The target is MazG nucleotide pyrophosphohydrolase from Lactobacillaceae.

Target sequence: MSKVHNLEQDGSNKNLQVDQQTSPQYQAVLQKLRDFRENQGWSKHHNLKDLGLSLDLEAAEVLEIFQWKKEEQPLTKEQRIHLEEELADVLTYTFFMCDQLNLDPAKLVAAKTKINNERSWDN

Starting binder: NNMTPEEERRAALKRIVAKHEGIIAGLKEELKNLSPEDTDRRAWLEEMLRRAKKARETAKSML

Computed backbone of the complex, before any changes:
Amino acid sequence: MSKVHNLEQDGSNKNLQVDQQTSPQYQAVLQKLRDFRENQGWSKHHNLKDLGLSLDLEAAEVLEIFQWKKEEQPLTKEQRIHLEEELADVLTYTFFMCDQLNLDPAKLVAAKTKINNERSWDN
Amino acid sequence: NNMTPEEERRAALKRIVAKHEGIIAGLKEELKNLSPEDTDRRAWLEEMLRRAKKARETAKSML
Repeated sequence: MSKVHNLEQDGSNKNLQVDQQTSPQYQAVLQKLRDFRENQGWSKHHNLKDLGLSLDLEAAEVLEIFQWKKEEQPLTKEQRIHLEEELADVLTYTFFMCDQLNLDPAKLVAAKTKINNERSWDN
Repeated sequence: NNMTPEEERRAALKRIVAKHEGIIAGLKEELKNLSPEDTDRRAWLEEMLRRAKKARETAKSML
């Protein structure tokens, strides 16, 4: 029950990506991201290893916003804008990785959340 | 017995530092082995290396 068998069990050709119920909004965003990738010539760096590195480094840039910030200070307007941009970058690389794996990111999170709830009670 | 929130934060930051030290070492090794003619890959790896060093320093500064 604690293993990530939902992905291995769902190795069928009727995977979540094929019958996914993603919103038209997500599909439109994904298409724009694919177009942007082609226009920028980034296709040669879009293997899963390079994407994983990019994802890690965007997450590090999120952390950077808080480097000198005390926890109780509100975000400045500039920090808020910067955070929104970096969160968009994190999501971009996450979506690229999900796209290469034919995964619906919302369904992926829902499935993992269910497993996590079951696992924490078993411990 | 359990760690305080501050101790947990410090431990997480140390793990982030260690992770980025490993990434830096791997990027340096990849650059060392890269064909001289692969200039696009080299430029990309050098930028990733710069960002990984910055990520390490950010986490170190927060310890």

All structures here are modeled, so read every effect on binding as a prediction rather than a measurement.

The first round makes M48K+T58V in the binder's second helix, and the pair is predicted to be advantageous. Both positions keep their partners: K48 lies against the target's L53 and L57, and V58 against its E64 and Q67. Lysine's long carbon stem can cover leucines much as methionine does, while valine replaces threonine's hydroxyl with a methyl that may pack better. Either swap could be responsible, and both go into the working design.

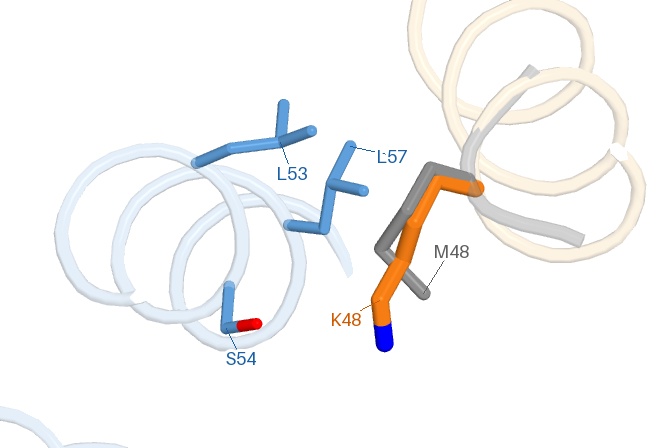
M48K beside the target's L53, S54 and L57, with the old side chain gray, the new one orange and target residues blue. Throughout, dashed lines are the polar contacts of just the one model drawn; a bond that most other predictions lack is treated as absent in the text.

L13K+H20F+V58I gives a poorer predicted binder. F20 rests on the target's A60 but cannot make the hydrogen bond that H20 gives to its D56. The larger I58 reaches the target's L63 as well, position 13 has no steady contact, and the binder's D40 stops packing against the target's K44. The added nonpolar contact may not repay the lost hydrogen bond, and the working design stays as it is.

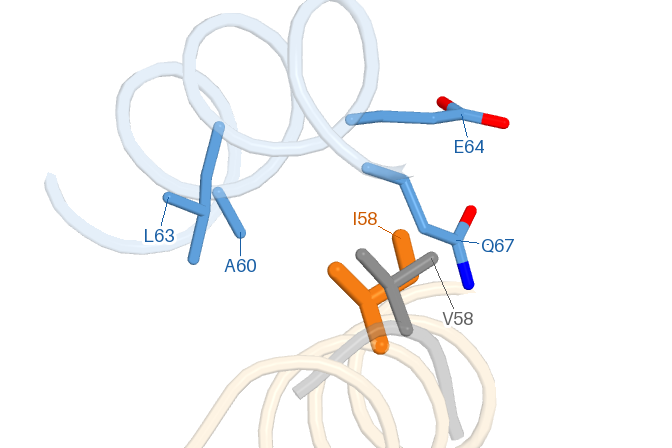
V58I with the target's A60, L63, E64 and Q67.

Next comes K19E+R41T, a predicted gain. E19 gives up a salt bridge to the target's D56, and T41 gives up arginine's salt bridge to D50 and hydrogen bond to H45. Instead, T41 hydrogen-bonds to the target's K44, whose salt bridge shifts from the binder's D40 to D38. Removing an arginine near that lysine may ease repulsion and let the region settle. Both swaps are kept.

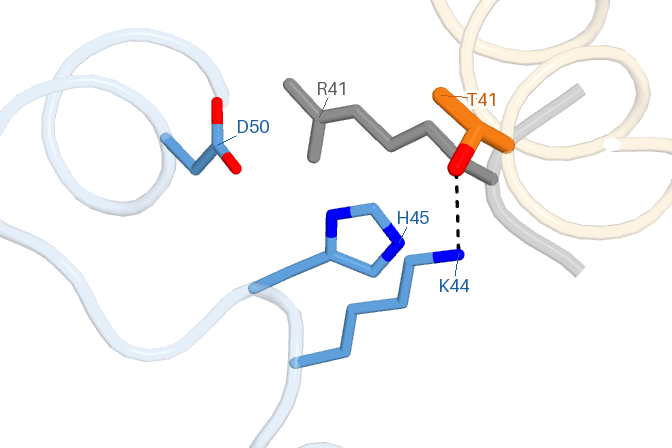
R41T with the target's K44, H45 and D50.

With T39E+K54N+S61G, the design is less likely to bind, by the model. N54 retains a hydrogen bond to the target's E64 but loses lysine's salt bridge and packing. G61 only grazes the target's Q67 and W68, where serine hydrogen-bonds to the first and leans on the second. Glycine also tends to loosen helices. Position 39 has no steady contact, so the other two swaps are the likelier causes. None is kept.

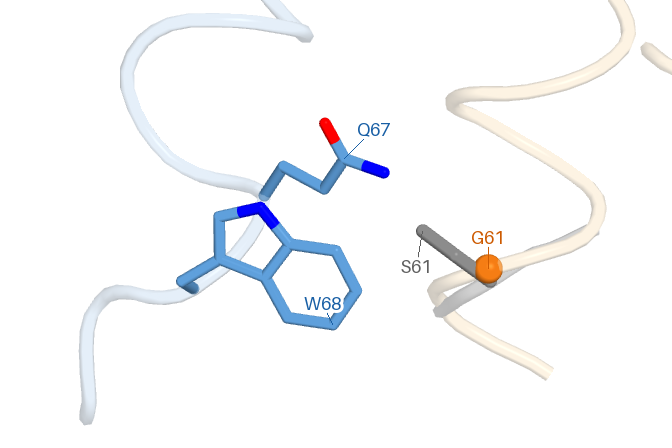
S61G with the target's Q67 and W68.

K48L+K54A is predicted to be severely damaging, and the model finds no convincing placement for the binder. Alanine cannot replace K54's salt bridge to the target's E64. Leucine looks a natural partner for the target's L53 and L57, but it is shorter and more branched than lysine or methionine. Shape or the loss of positive charge could be at fault, and both lysines stay.

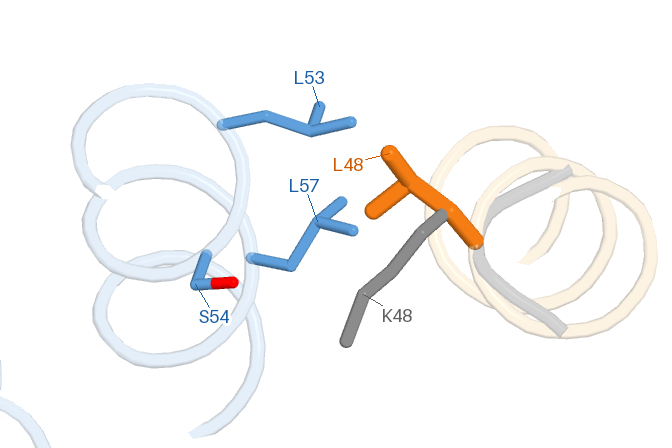
K48L laid onto the earlier design's pose, with the target's L53, S54 and L57.

L13E+E30S, in the binder's first helix, is expected to reduce affinity. Position 13 has no lasting contact in either form, and S30 loses only E30's glancing approach to the target's K49. That does little to explain the result, and the pair is dropped.

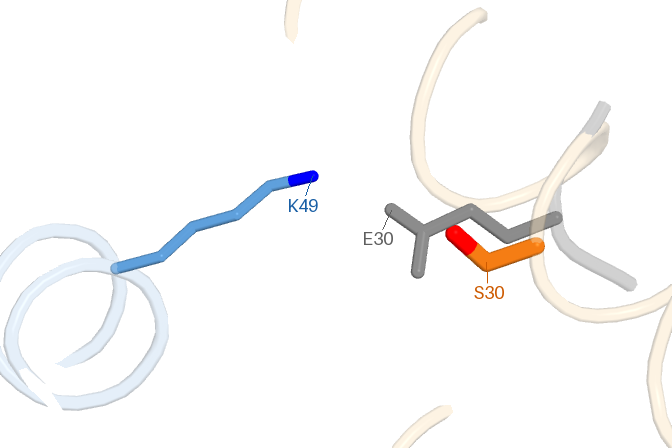
E30S with the target's K49.

E6A+K32A is expected to enhance affinity. Neither binder position holds a contact with the target before or after, so the interface offers no explanation. Alanine favors helices and may steady the first one. Both swaps join the working design.

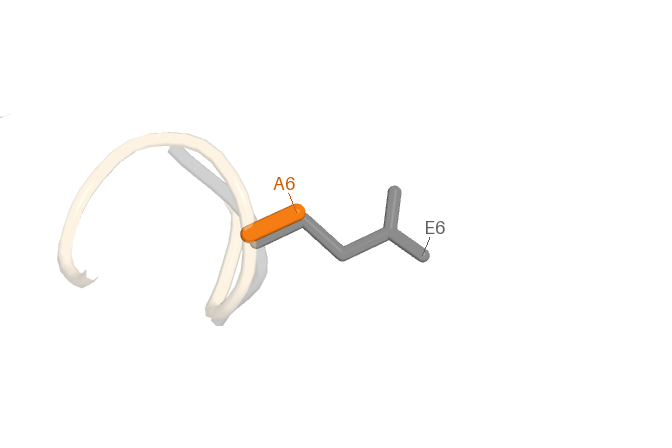
E6A, with no target residue close enough to draw.

A11I+K14E is predicted to be tolerated, with essentially no change. Both positions lie in the binder's first helix and neither engages the target, which fits the flat result. The pair is not carried forward.

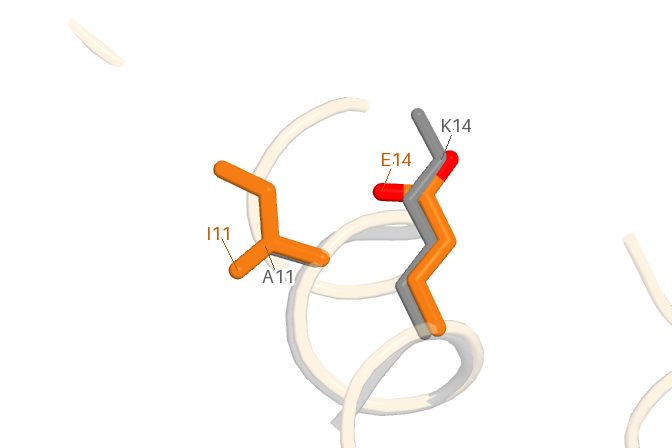
A11I+K14E, with no target residue near enough to show.

The round with H20K+E30Q+V58H brings a large predicted loss. No reliable complex emerges, so any reason has to come from the old contacts. Lysine may not reproduce the geometry of H20's hydrogen bond to the target's D56, and histidine puts a polar ring where compact V58 meets its E64 and Q67. E30Q neutralizes a charge at the fringe of the interface. All are discarded.

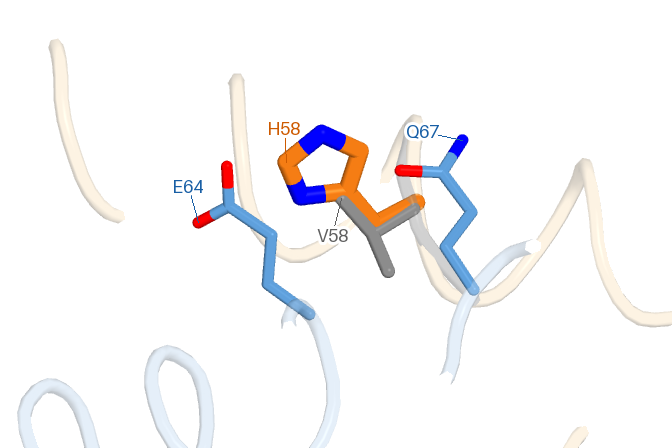
V58H with the target's E64 and Q67.

W44H+R51L makes the design far less likely to bind, by the model, and leaves its position uncertain. In the working design, W44 spreads over the target's H45, D50 and L53, while R51 lies across its L57 and forms salt bridges with E58 and E61. Histidine offers a much smaller ring and leucine has no charge, so two probable anchors are weakened together. Neither swap is adopted.

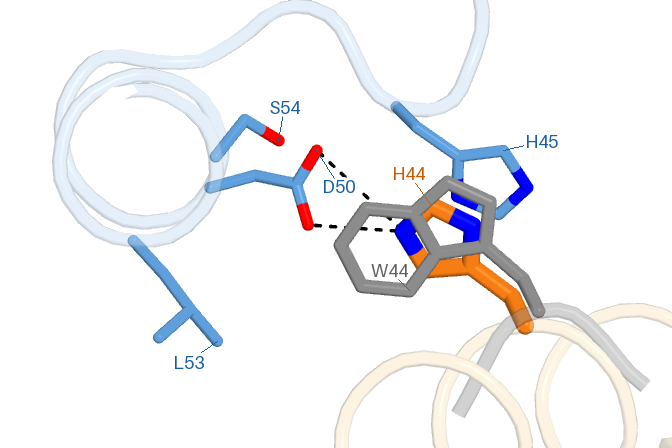
W44H with the target's H45, D50, L53 and S54.

I23K+E30K+T41D yields a much poorer predicted binder, also without a dependable pose. Aspartate might seem to suit the target's K44, T41's hydrogen-bond partner, but it adds another acid near the binder's D38 and D40. I23 only skims the target's L53 and D56, though a charge there could disturb the binder's own packing. K30 may repel the target's K49. The causes cannot be separated, and the set is left out.

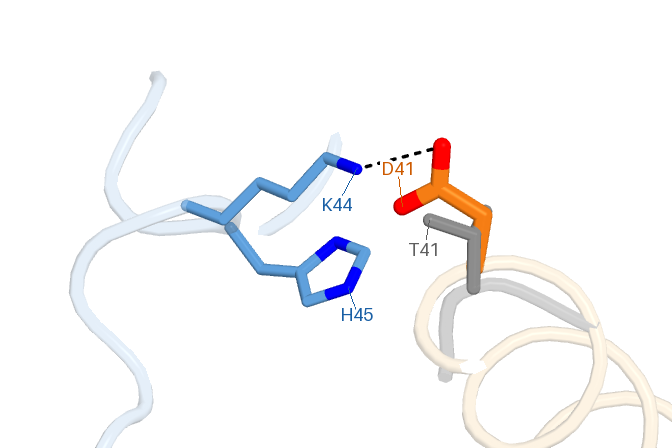
T41D with the target's K44 and H45.

For R51M+V58Y, the model expects a steep fall in affinity and cannot place the binder with confidence. Methionine could still cover the target's L57, but cannot pair with its E58 and E61 as arginine does. Tyrosine is much bulkier than valine and may crowd the target's E64 and Q67. The working design is unchanged.

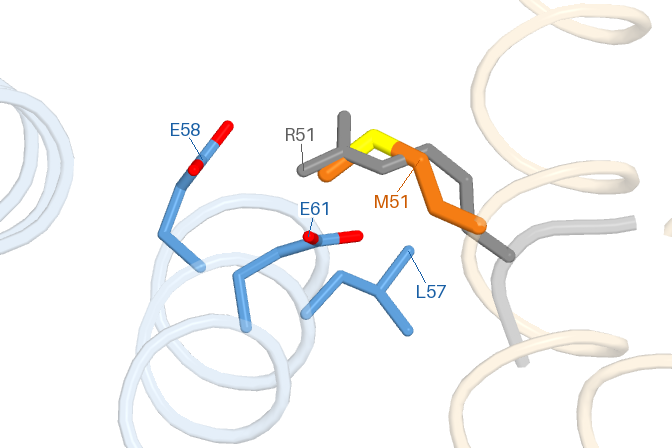
R51M with the target's L57, E58 and E61.

I23L+K48R is predicted to be very damaging. L23 now packs against the target's L53, and R48 keeps L53 and L57 while adding a hydrogen bond to its S54. These contacts do not account for the loss. Arginine's broad head may fit less well than a slender lysine or methionine, or L23 may shift the binder's helices. Both swaps are set aside.

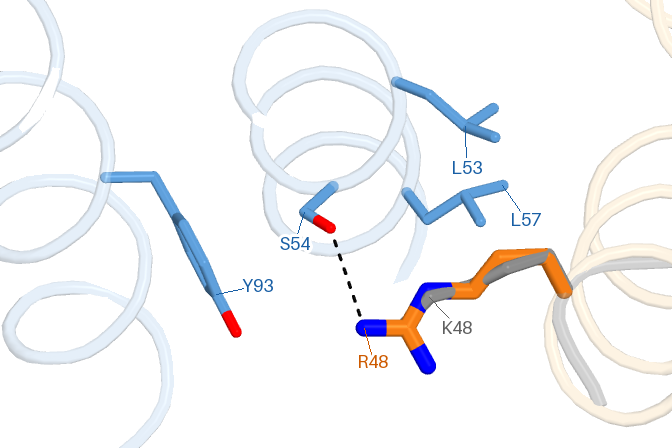
K48R with the target's L53, S54, L57 and Y93.

E19H+V58H is a major predicted loss, with no trustworthy bound arrangement. E19 sits close to the like charge of the target's D56, so replacing it could have relieved repulsion. V58H has now appeared in two such losses, which casts suspicion on a ring beside the target's E64 and Q67, although it has never been changed alone. The binder keeps E19 and V58.

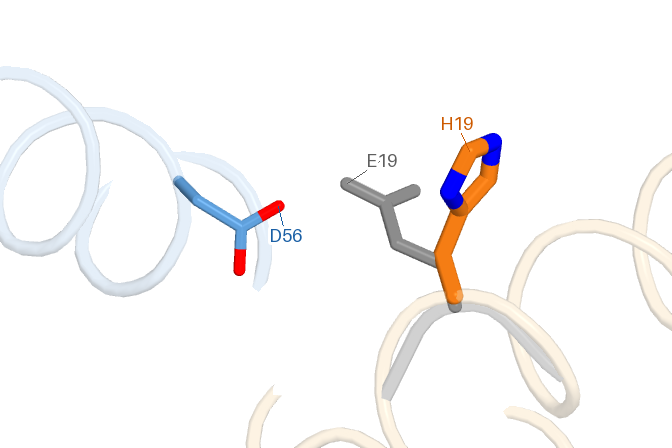
E19H laid onto the earlier design's pose, with the target's D56.

A11I+E57S+L63N produces a better predicted binder. None of these binder positions, in the first helix, second helix and tail respectively, makes steady contact with the target, so the effect is presumably indirect. A11I was also in an earlier neutral pair, but that does not establish which swap matters here. All three enter the working design.

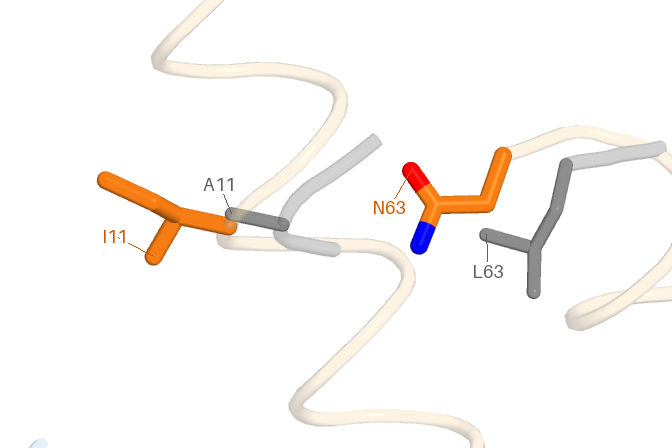
A11I and L63N, with no target residue close enough to draw.

D38E+R51Y is expected to reduce affinity sharply. E38, in the loop between the binder's helices, keeps its charge but loses the salt bridge to the target's K44, perhaps because the extra carbon misplaces the acid. Y51 still covers the target's L57 but drops the salt bridges to E58 and E61. The binder's K54 picks up E61, apparently without making up the difference. Neither swap is retained.

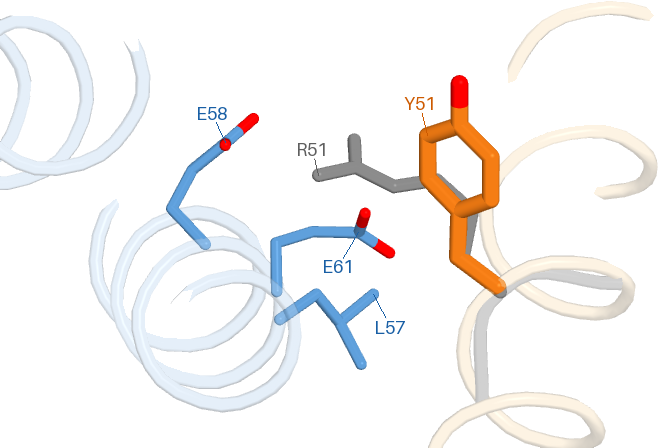
R51Y with the target's L57, E58 and E61.

With W44F+V58T, the predicted loss is large. F44 still meets the target's H45 and D50 but no longer reaches L53, suggesting that the full span of tryptophan matters. T58 restores the starting residue and touches the same E64 and Q67 on the target, with a more polar surface. Both could contribute, and the pair is rejected.

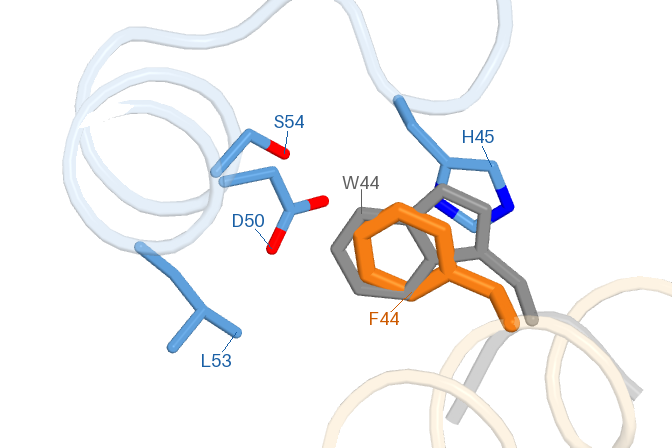
W44F with the target's H45, D50, L53 and S54.

The best design overall carries E6A+A11I+K19E+K32A+R41T+M48K+E57S+T58V+L63N. It is a far better predicted binder than the start, and its interface is modeled with confidence.

Final binder: NNMTPAEERRIALKRIVAEHEGIIAGLKEELANLSPEDTDTRAWLEEKLRRAKKARSVAKSMN

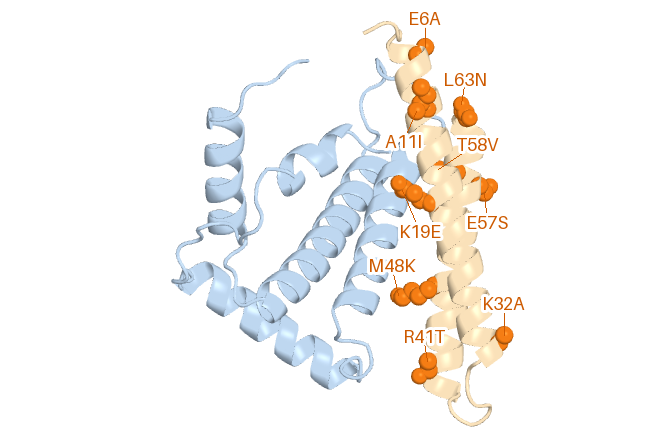
The final complex, with the target pale blue, the binder pale orange and side chains that differ from the start as orange spheres.

The predictions favor a binder whose second helix covers the target's exposed leucines and answers the neighboring acids with long, positive side chains. That means a broad tryptophan at binder position 44 over the target's H45, D50 and L53, and a slender lysine at 48 over L53 and L57. Arginine at 51 covers L57 while pairing with E58 and E61, and lysine at 54 pairs with E64.

Farther along, the model prefers a compact valine at 58 against the target's E64 and Q67. S61 supplies a small hydrogen-bonding group by Q67 and W68, and M62, never varied, packs against L63 and Q67. Elsewhere, the binder's H20 bonds to the target's D56, and the short, polar D38 and T41 hold its K44.

Since every swap comes with others, the cautions are inferences. The predictions argue against smaller rings at 44, leucine or arginine at 48, uncharged residues at 51 or 54, bulkier side chains at 58, glycine at 61, and replacing H20 or D38. They also favor judging the whole binder, because added contacts can accompany a loss and swaps away from the interface can bring a gain.